The target was the chi subunit of DNA polymerase III from Gammaproteobacteria, with this sequence: MNAIFWILSDQQQAPAHAKAANVTAHIHYACVLAADLYRQNKKLLIGVENQDQAHIVDDWLWQFEADRFIPHNLPGEGPHYGSPVEINWEPSQQRRGCFVNMCQTLPDYVGKLKGVNEWHDFVPNDDVGKAAARERYKLLKQAGFNLTTNQIPDSIV

The starting design was a 67-residue minibinder: SLKLNPVVLQRFFEKYPEVWEELFDVLGGGKSGKEIFEEVINSEQEVFESLLTEEQREELEKIVEEQ

Predicted starting complex, target first:
Amino acid sequence: MNAIFWILSDQQQAPAHAKAANVTAHIHYACVLAADLYRQNKKLLIGVENQDQAHIVDDWLWQFEADRFIPHNLPGEGPHYGSPVEINWEPSQQRRGCFVNMCQTLPDYVGKLKGVNEWHDFVPNDDVGKAAARERYKLLKQAGFNLTTNQIPDSIV
Amino acid sequence: SLKLNPVVLQRFFEKYPEVWEELFDVLGGGKSGKEIFEEVINSEQEVFESLLTEEQREELEKIVEEQ
Repeated sequence: MNAIFWILSDQQQAPAHAKAANVTAHIHYACVLAADLYRQNKKLLIGVENQDQAHIVDDWLWQFEADRFIPHNLPGEGPHYGSPVEINWEPSQQRRGCFVNMCQTLPDYVGKLKGVNEWHDFVPNDDVGKAAARERYKLLKQAGFNLTTNQIPDSIV
Repeated sequence: SLKLNPVVLQRFFEKYPEVWEELFDVLGGGKSGKEIFEEVINSEQEVFESLLTEEQREELEKIVEEQ
């Protein structure tokens, strides 16, 4: 199983429209990545810690690139068979090849995720977020994941 | 007229994202994507349908019947 940690450099900030909406660079890039994975015809779960975080991500998915439609749902919404992009704080009931982690600590449901072959994670540019990301990286490495790190391109910022 | 609901529209825009782009151009005016999506269901169905080709309308009808 492959895991990619997307690194936000200390100098990278949210774009102006995300800042105006009080949306962090971390949340913005999660939405950009989710849209990119969707456009590759991949099904994904955006894993969050709780319902409030899920609503923040959901709201930004509707706004960050509003002229481009991204089919996405919170639990209890959308088609019975699920949407290509699911946001949830519990395990998905469907197999999804991509997991996009927004949790600070590894979520309790990690062991219940089925079919994941691409793990996407983030290194935020604040000290608390960096420390949490280092712990997640260590735990995934111990679990036998093939880890890589990529710098988030400035052109996306 | 066709019965539009969130599931029908999501399936349709997934298949025809170019129609969403046209709709955003016509209805956008500082609205969020969520607001535009809800407006199609609630009040702007005629505008939405006016953007469709014959093929796209036939597919919309098929999606409605499947729901």

The site on chi centred on W62, in a helix, and the loop that follows it, including A66, D67, R68, F69 and P71, with P79 through P84 alongside. The binder's first helix lay across target F69 and P71, its second met A66 through F69, and its third rested against W62 and F69. All structures and binding effects described here were computed, not observed experimentally. Each design was made from the best one so far, the parent, and compared with it.

## Design 1: F13Y+E21Q+F24Y+K34Q

This variant was predicted to associate with chi far less readily than the parent. In the starting binder, F13 in helix 1 touched target F69, E21 and F24 in helix 2 lay by D67, and K34 in helix 3 leaned on W62. The added hydroxyls may have been awkward to accommodate, but no reliable pose emerged, so the contacts could not identify a cause. The starting design remained the parent.

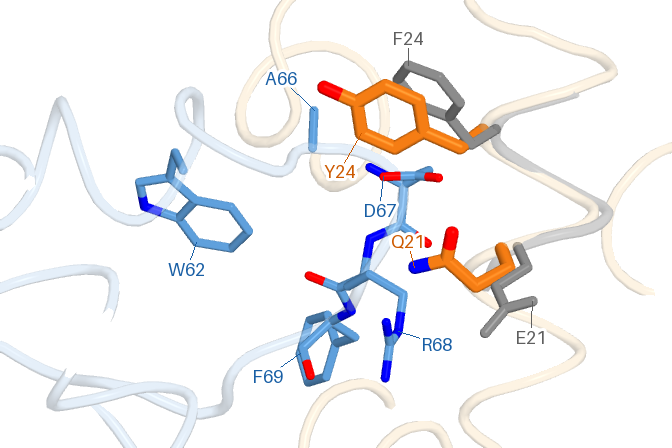
F24Y and E21Q near target A66 through F69, with the variant laid onto the earlier pose, old side chains gray, new ones orange and target residues blue. Dashes in these pictures mark polar contacts in a single prediction; the discussion ignores those that don't recur across predictions.

## Design 2: P6F+V7I+R11F+G33K

Carrying P6F+V7I+R11F+G33K, the binder was predicted to bind better and became the parent. The pose shifted. In helix 1, F6 reached target W62, where proline had made no lasting contact, and I7 lay against P79 and S83 instead of G78 and P79. F11 exchanged arginine's hydrogen bond to target Y81 for contact with P71 and P84, whose rings are good partners for an aromatic face.

In helix 3, G33 had offered only a backbone hydrogen bond to target W62. K33 lay along W62, A66 and F69 and hydrogen-bonded to the backbone of W62, E65, A66 and R68. Binder Q10 also traded its hydrogen bonds to target N73 and S83 for bonds to H72 and the I70 backbone. No single mutation could be credited from this design alone.

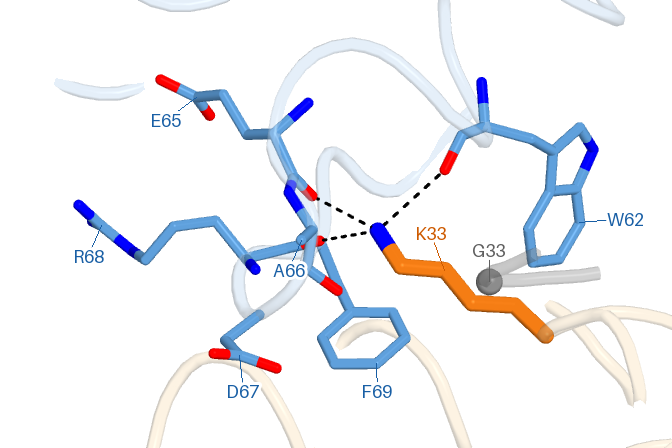
G33K beside target W62 and E65 through F69.

## Design 3: E22K

The E22K mutant looked like an improvement in predicted binding and was carried forward. Neither glutamate nor lysine at this helix 2 position made lasting contact with chi, although binder I7 newly touched target H72. Making an acidic binder less negative might help near an acidic patch, but the contacts did not really explain the gain.

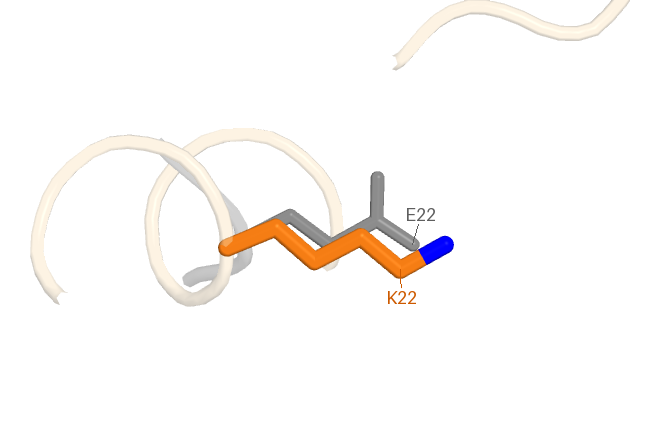
E22K, with no target residue close enough to be drawn.

## Design 4: Q67D

Q67D appeared to have essentially no effect on predicted binding, and the parent was kept. The binder's C-terminal glutamine had only grazed target P79 and Y81. Aspartate settled against P79, but a contact at this loose end evidently added little.

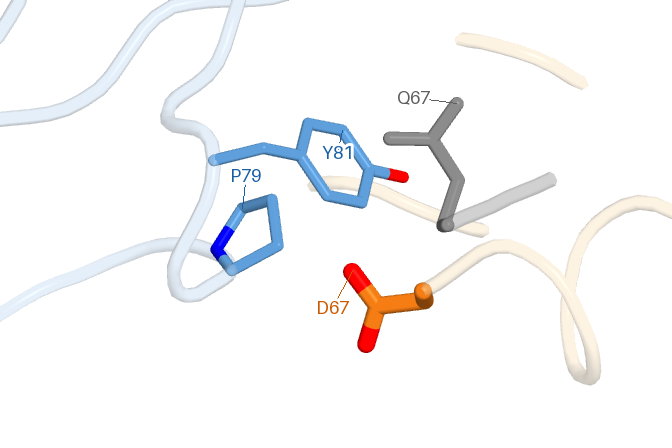
Binder Q67D near target P79 and Y81.

## Design 5: F11R

The computed call for F11R was a large loss, so it was dropped. Restoring the original arginine in helix 1 kept the contact with target P71 but lost P84. This isolated one mutation from design 2 and suggested that a flat, nonpolar ring spanning both prolines suited the spot much better than a flexible, charged chain.

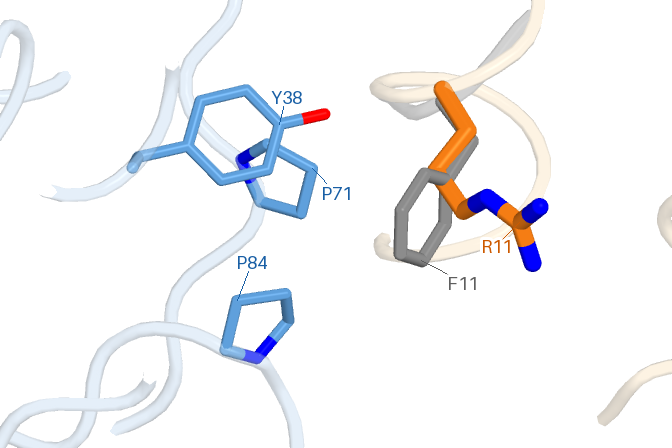
F11R beside target Y38, P71 and P84.

## Design 6: K34M

The K34M variant's engagement with chi was predicted to fade, and the parent stayed. In the parent's pose, K34 in helix 3 both lay against target W62 and formed a salt bridge with D58. Methionine preserved the nonpolar contact but could not pair with the acid, so the charge was probably what mattered. Binder I7 also lost touch with target H72.

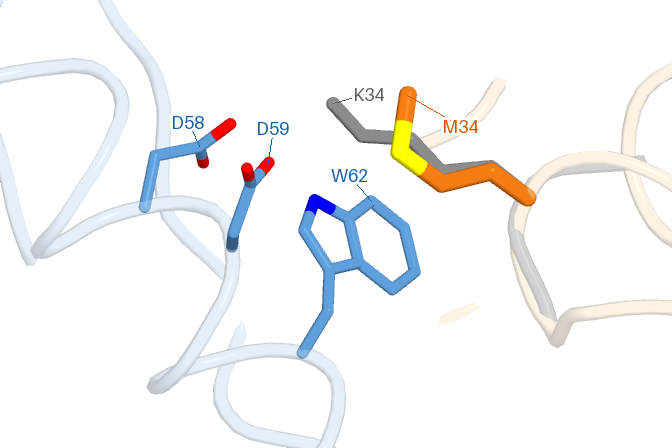
K34M beside target D58, D59 and W62.

## Design 7: F11I+E14F

With F11I+E14F, the modelled complex formed far less readily, and neither mutation was kept. Isoleucine, like arginine, reached target P71 but not P84. One turn along helix 1, E14 had formed salt bridges with target R39 and R68 and a hydrogen bond to the F69 backbone. F14 replaced these with nonpolar contacts to Y38, R39, F69 and I70, while binder Q10 lost its bond to the I70 backbone. The added hydrophobic surface apparently did not make up for the combined losses.

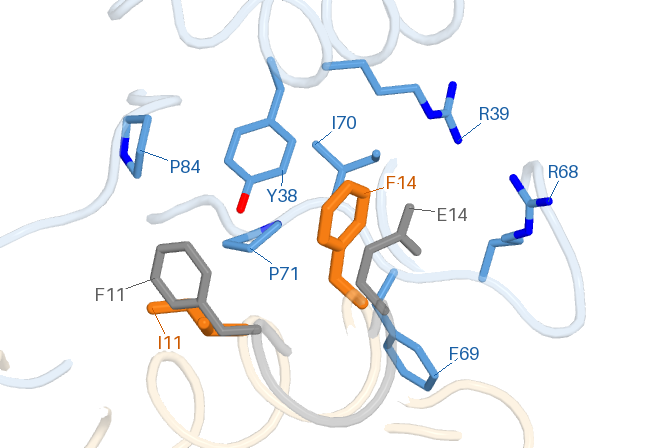
E14F and F11I among target Y38, R39, R68, F69, P71 and P84.

## Design 8: F11T+K33Q

The binder carrying F11T+K33Q was expected to bind far worse than the parent and was set aside. The pose shifted, and the small threonine left target P71 and P84, only brushing P79 and Y81. Glutamine, also a hydrogen-bond donor, kept contact with the same target residues as K33, though without the charge. The contacts pointed more toward position 11, but the two effects were not separated.

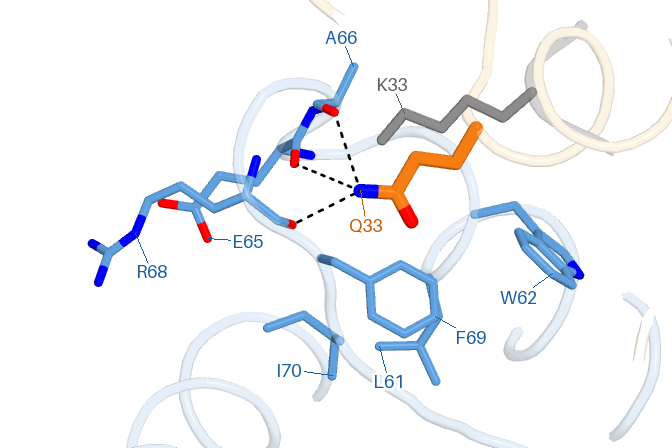
K33Q against target W62, E65, A66, R68 and F69.

## Design 9: I7D+F11W+K33G+F37I

This mutant looked like a long step backward in the predictions and went no further. In a shifted pose, D7 met only target G78, where I7 had touched H72, P79 and S83. W11 lay by P79 and Y81 instead of P71 and P84, so being aromatic did not guarantee phenylalanine's placement. In helix 3, G33 retained only a backbone bond to target W62, and I37 kept W62 but lost F69. Too much changed to assign the loss.

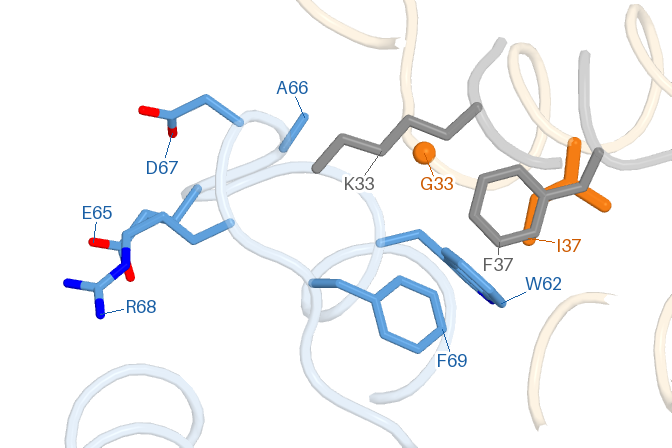
K33G and F37I near target W62 and E65 through F69.

## Design 10: I7F+Q10F

I7F+Q10F appeared to impair modelled binding severely, leaving the parent in place. Both helix 1 rings found partners: F7 touched target N73, G78, P79 and S83, and F10 touched W62 and F69 through H72. However, Q10's hydrogen bonds to H72 and the I70 backbone were gone. Binder F11 also lost target P84, and E14 lost its salt bridge to R39, suggesting that the extra bulk disturbed its neighbours.

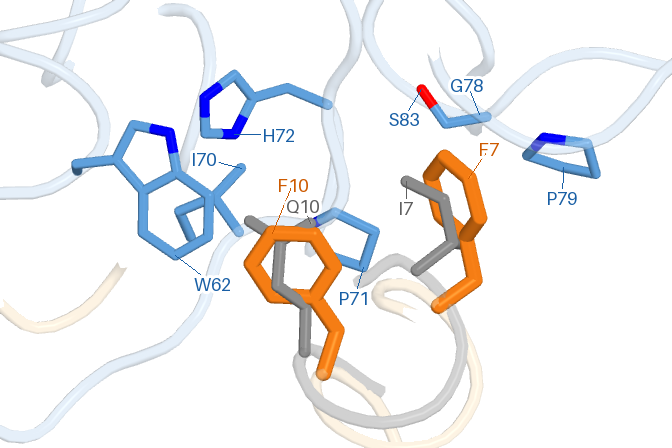
Q10F and I7F near target W62, P71, H72, P79 and S83.

## Design 11: K33E

For K33E, the computed verdict was a heavy loss, and lysine was retained. The variant could not be placed on chi with any certainty. K33 had sat where the target's W62 helix gives way to loop, and backbone carbonyls there would welcome an ammonium group. A carboxylate cannot donate hydrogen bonds to them and would likely be repelled.

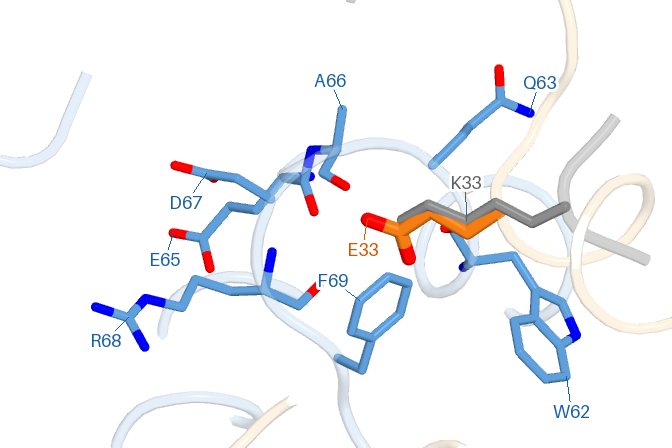
K33E near target W62, Q63 and E65 through F69.

## Design 12: E21V+F24K

The E21V+F24K variant's engagement with chi was predicted to strengthen, and it became the parent. Both positions lie in helix 2. E21 had put a negative charge close to target D67, and valine removed it without making lasting contacts of its own. F24, no longer engaged in the parent's pose, became a lysine that formed a salt bridge with D67, and binder W20 gained a hydrogen bond to the same aspartate.

Better charge matching plausibly explained the gain, though neither mutation was tested alone. It came despite binder I7 losing target H72 and S83, and Q10 losing its bond to the I70 backbone.

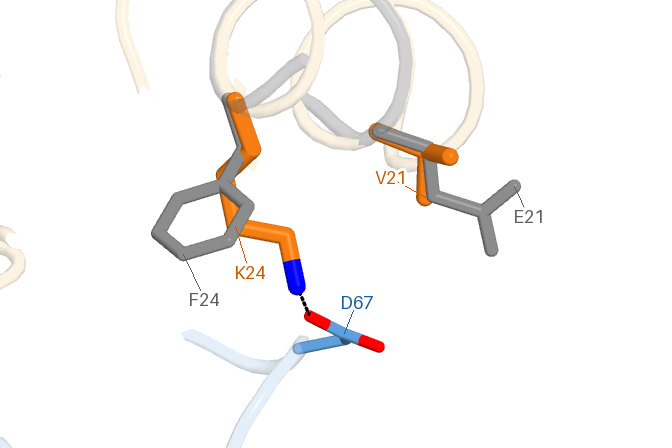
F24K and E21V beside target D67.

## Design 13: Q10L+W20R

The Q10L+W20R variant was modelled as associating much less readily and was not pursued. Leucine kept Q10's contacts with target W62, F69 and P71 but could not hydrogen-bond to H72. Arginine might seem a natural partner for target D67, yet R20 touched only F69, giving up the indole's contact and hydrogen bond with the aspartate. The salt bridges from binder K24 to D67 and E14 to R39 also disappeared.

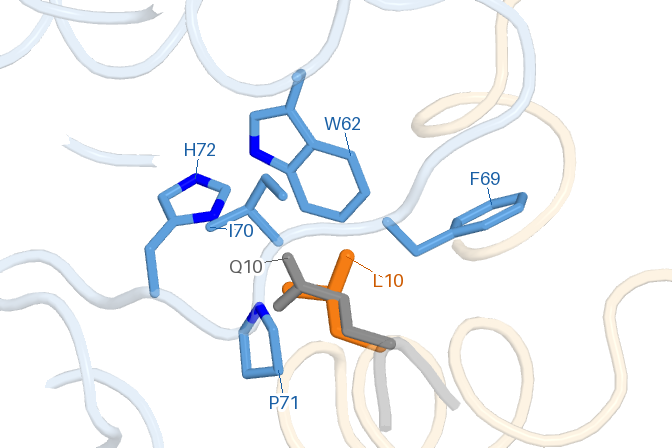
Q10L among target W62 and F69 through H72.

## Design 14: F11R+E14A+V21E+F37M

With F11R+E14A+V21E+F37M, predicted binding was far poorer, and the parent stood. R11 again missed target P84. A14 still touched F69 but had no way to pair with R39 or R68, and E21 brought negative charge back beside D67. M37 preserved phenylalanine's contacts with target W62 and F69. Since F11R had been very costly alone, this said little about the other mutations.

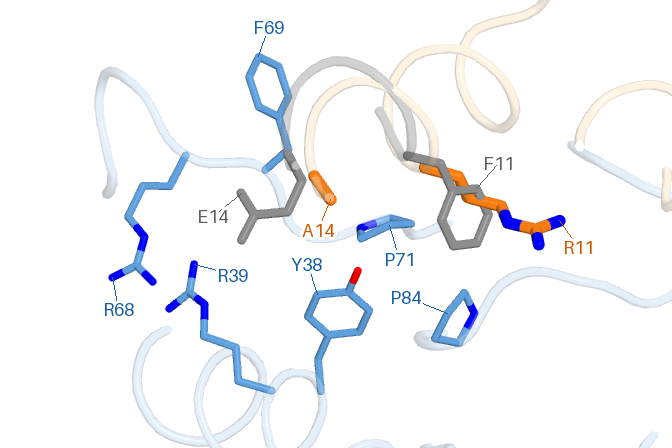
E14A and F11R near target R39, R68, F69, P71 and P84.

## Design 15: F6E+Q10L+E14F+F37R

Computationally, this mutant looked like a major setback, and it was discarded. The pose shifted, E6 scarcely reached target W62, and R37 kept W62 but lost F69. L10 gave up the hydrogen bond to H72, while F14 exchanged the arginine salt bridges for contacts with Y38, F69 and P71. Binder K34 also lost target D58. Putting charges against aromatic surface and nonpolar groups against polar partners probably contributed together.

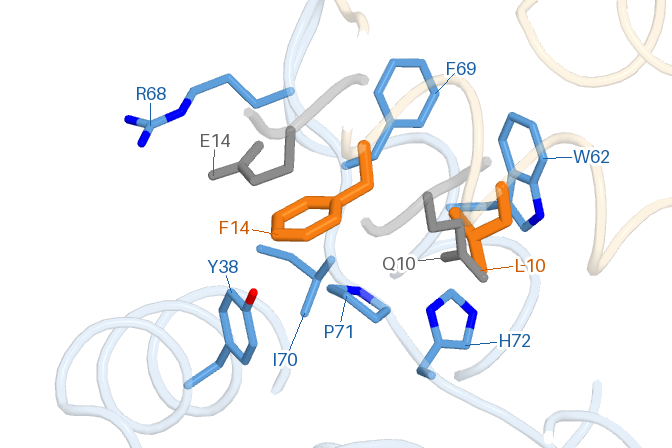
E14F and Q10L near target Y38, W62, R68 and F69 through H72.

## Design 16: Q10N+E14Y

Q10N+E14Y appeared to weaken predicted binding greatly, so the parent was unchanged. The shorter asparagine hydrogen-bonded to the target's I70 backbone but no longer reached H72 or W62. Y14 touched only Y38, forfeiting glutamate's links to R39, R68 and F69. Staying polar at these positions was not enough, suggesting that reach, charge or both mattered.

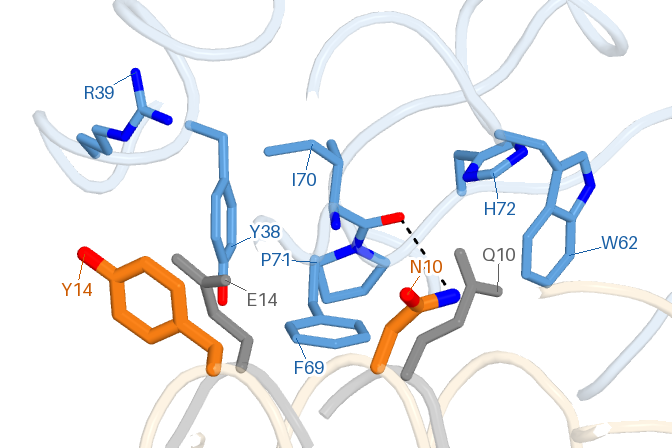
Q10N and E14Y near target Y38, R39, W62 and F69 through H72.

## Design 17: P17V+F37Y

The computed result for P17V+F37Y was a large loss, and it was not adopted. The binder took up a different pose. V17 in helix 2 touched target F69, where proline had just grazed D67. Y37 kept W62 and F69, added P71 and hydrogen-bonded to S83. These new contacts did not explain the loss, though the hydroxyl or the removal of proline may have unsettled the earlier fit.

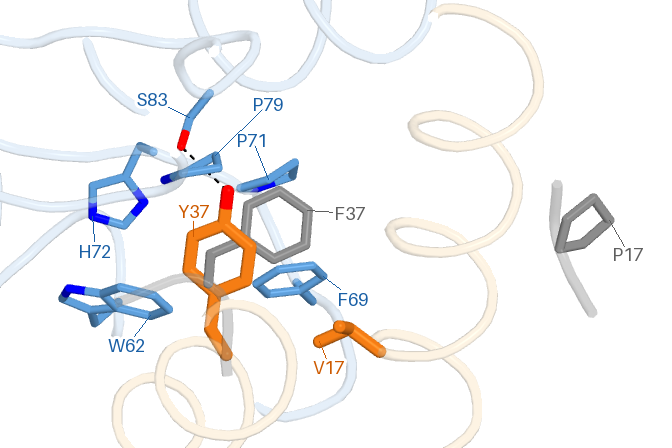
F37Y and P17V near target W62, F69, P71 and S83, with the old binder laid onto the new pose.

## The final design and the site

The best overall was design 12, carrying P6F+V7I+R11F+E21V+E22K+F24K+G33K. It was predicted to bind far better than the starting design, with a confidently modelled interface.

Its sequence was: SLKLNFIVLQFFFEKYPEVWVKLKDVLGGGKSKKEIFEEVINSEQEVFESLLTEEQREELEKIVEEQ

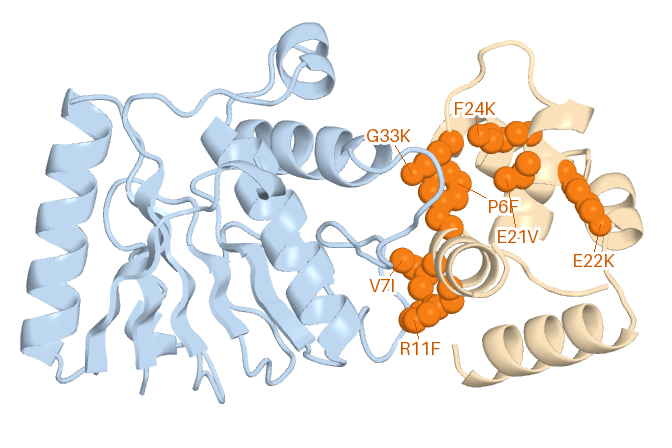
The whole final complex, with the target pale blue, the binder pale orange and side chains that differ from the start as orange spheres.

The predictions favored aromatic cover for target W62 and F69, supplied by binder F6, F13, W20 and F37, with I7 against P79. Single mutations gave the clearest support to phenylalanine at binder position 11, spanning target P71 and P84; lysine at 33, meeting the backbone from W62 to R68; and lysine at 34, pairing with D58. Combined mutations suggested keeping glutamine at 10 for target H72, glutamate at 14 for R39 and R68, and lysine at 24 with a neutral residue at 21 for D67. Lysine at 22 was also favored, for no clear structural reason.

The predictions argued against acid at binder position 33, arginine at 11 and, less directly, acid near target D67. They also disfavored trading salt bridges or hydrogen bonds for hydrophobic contact: designs that did so fared worse even when the new side chains touched more of chi.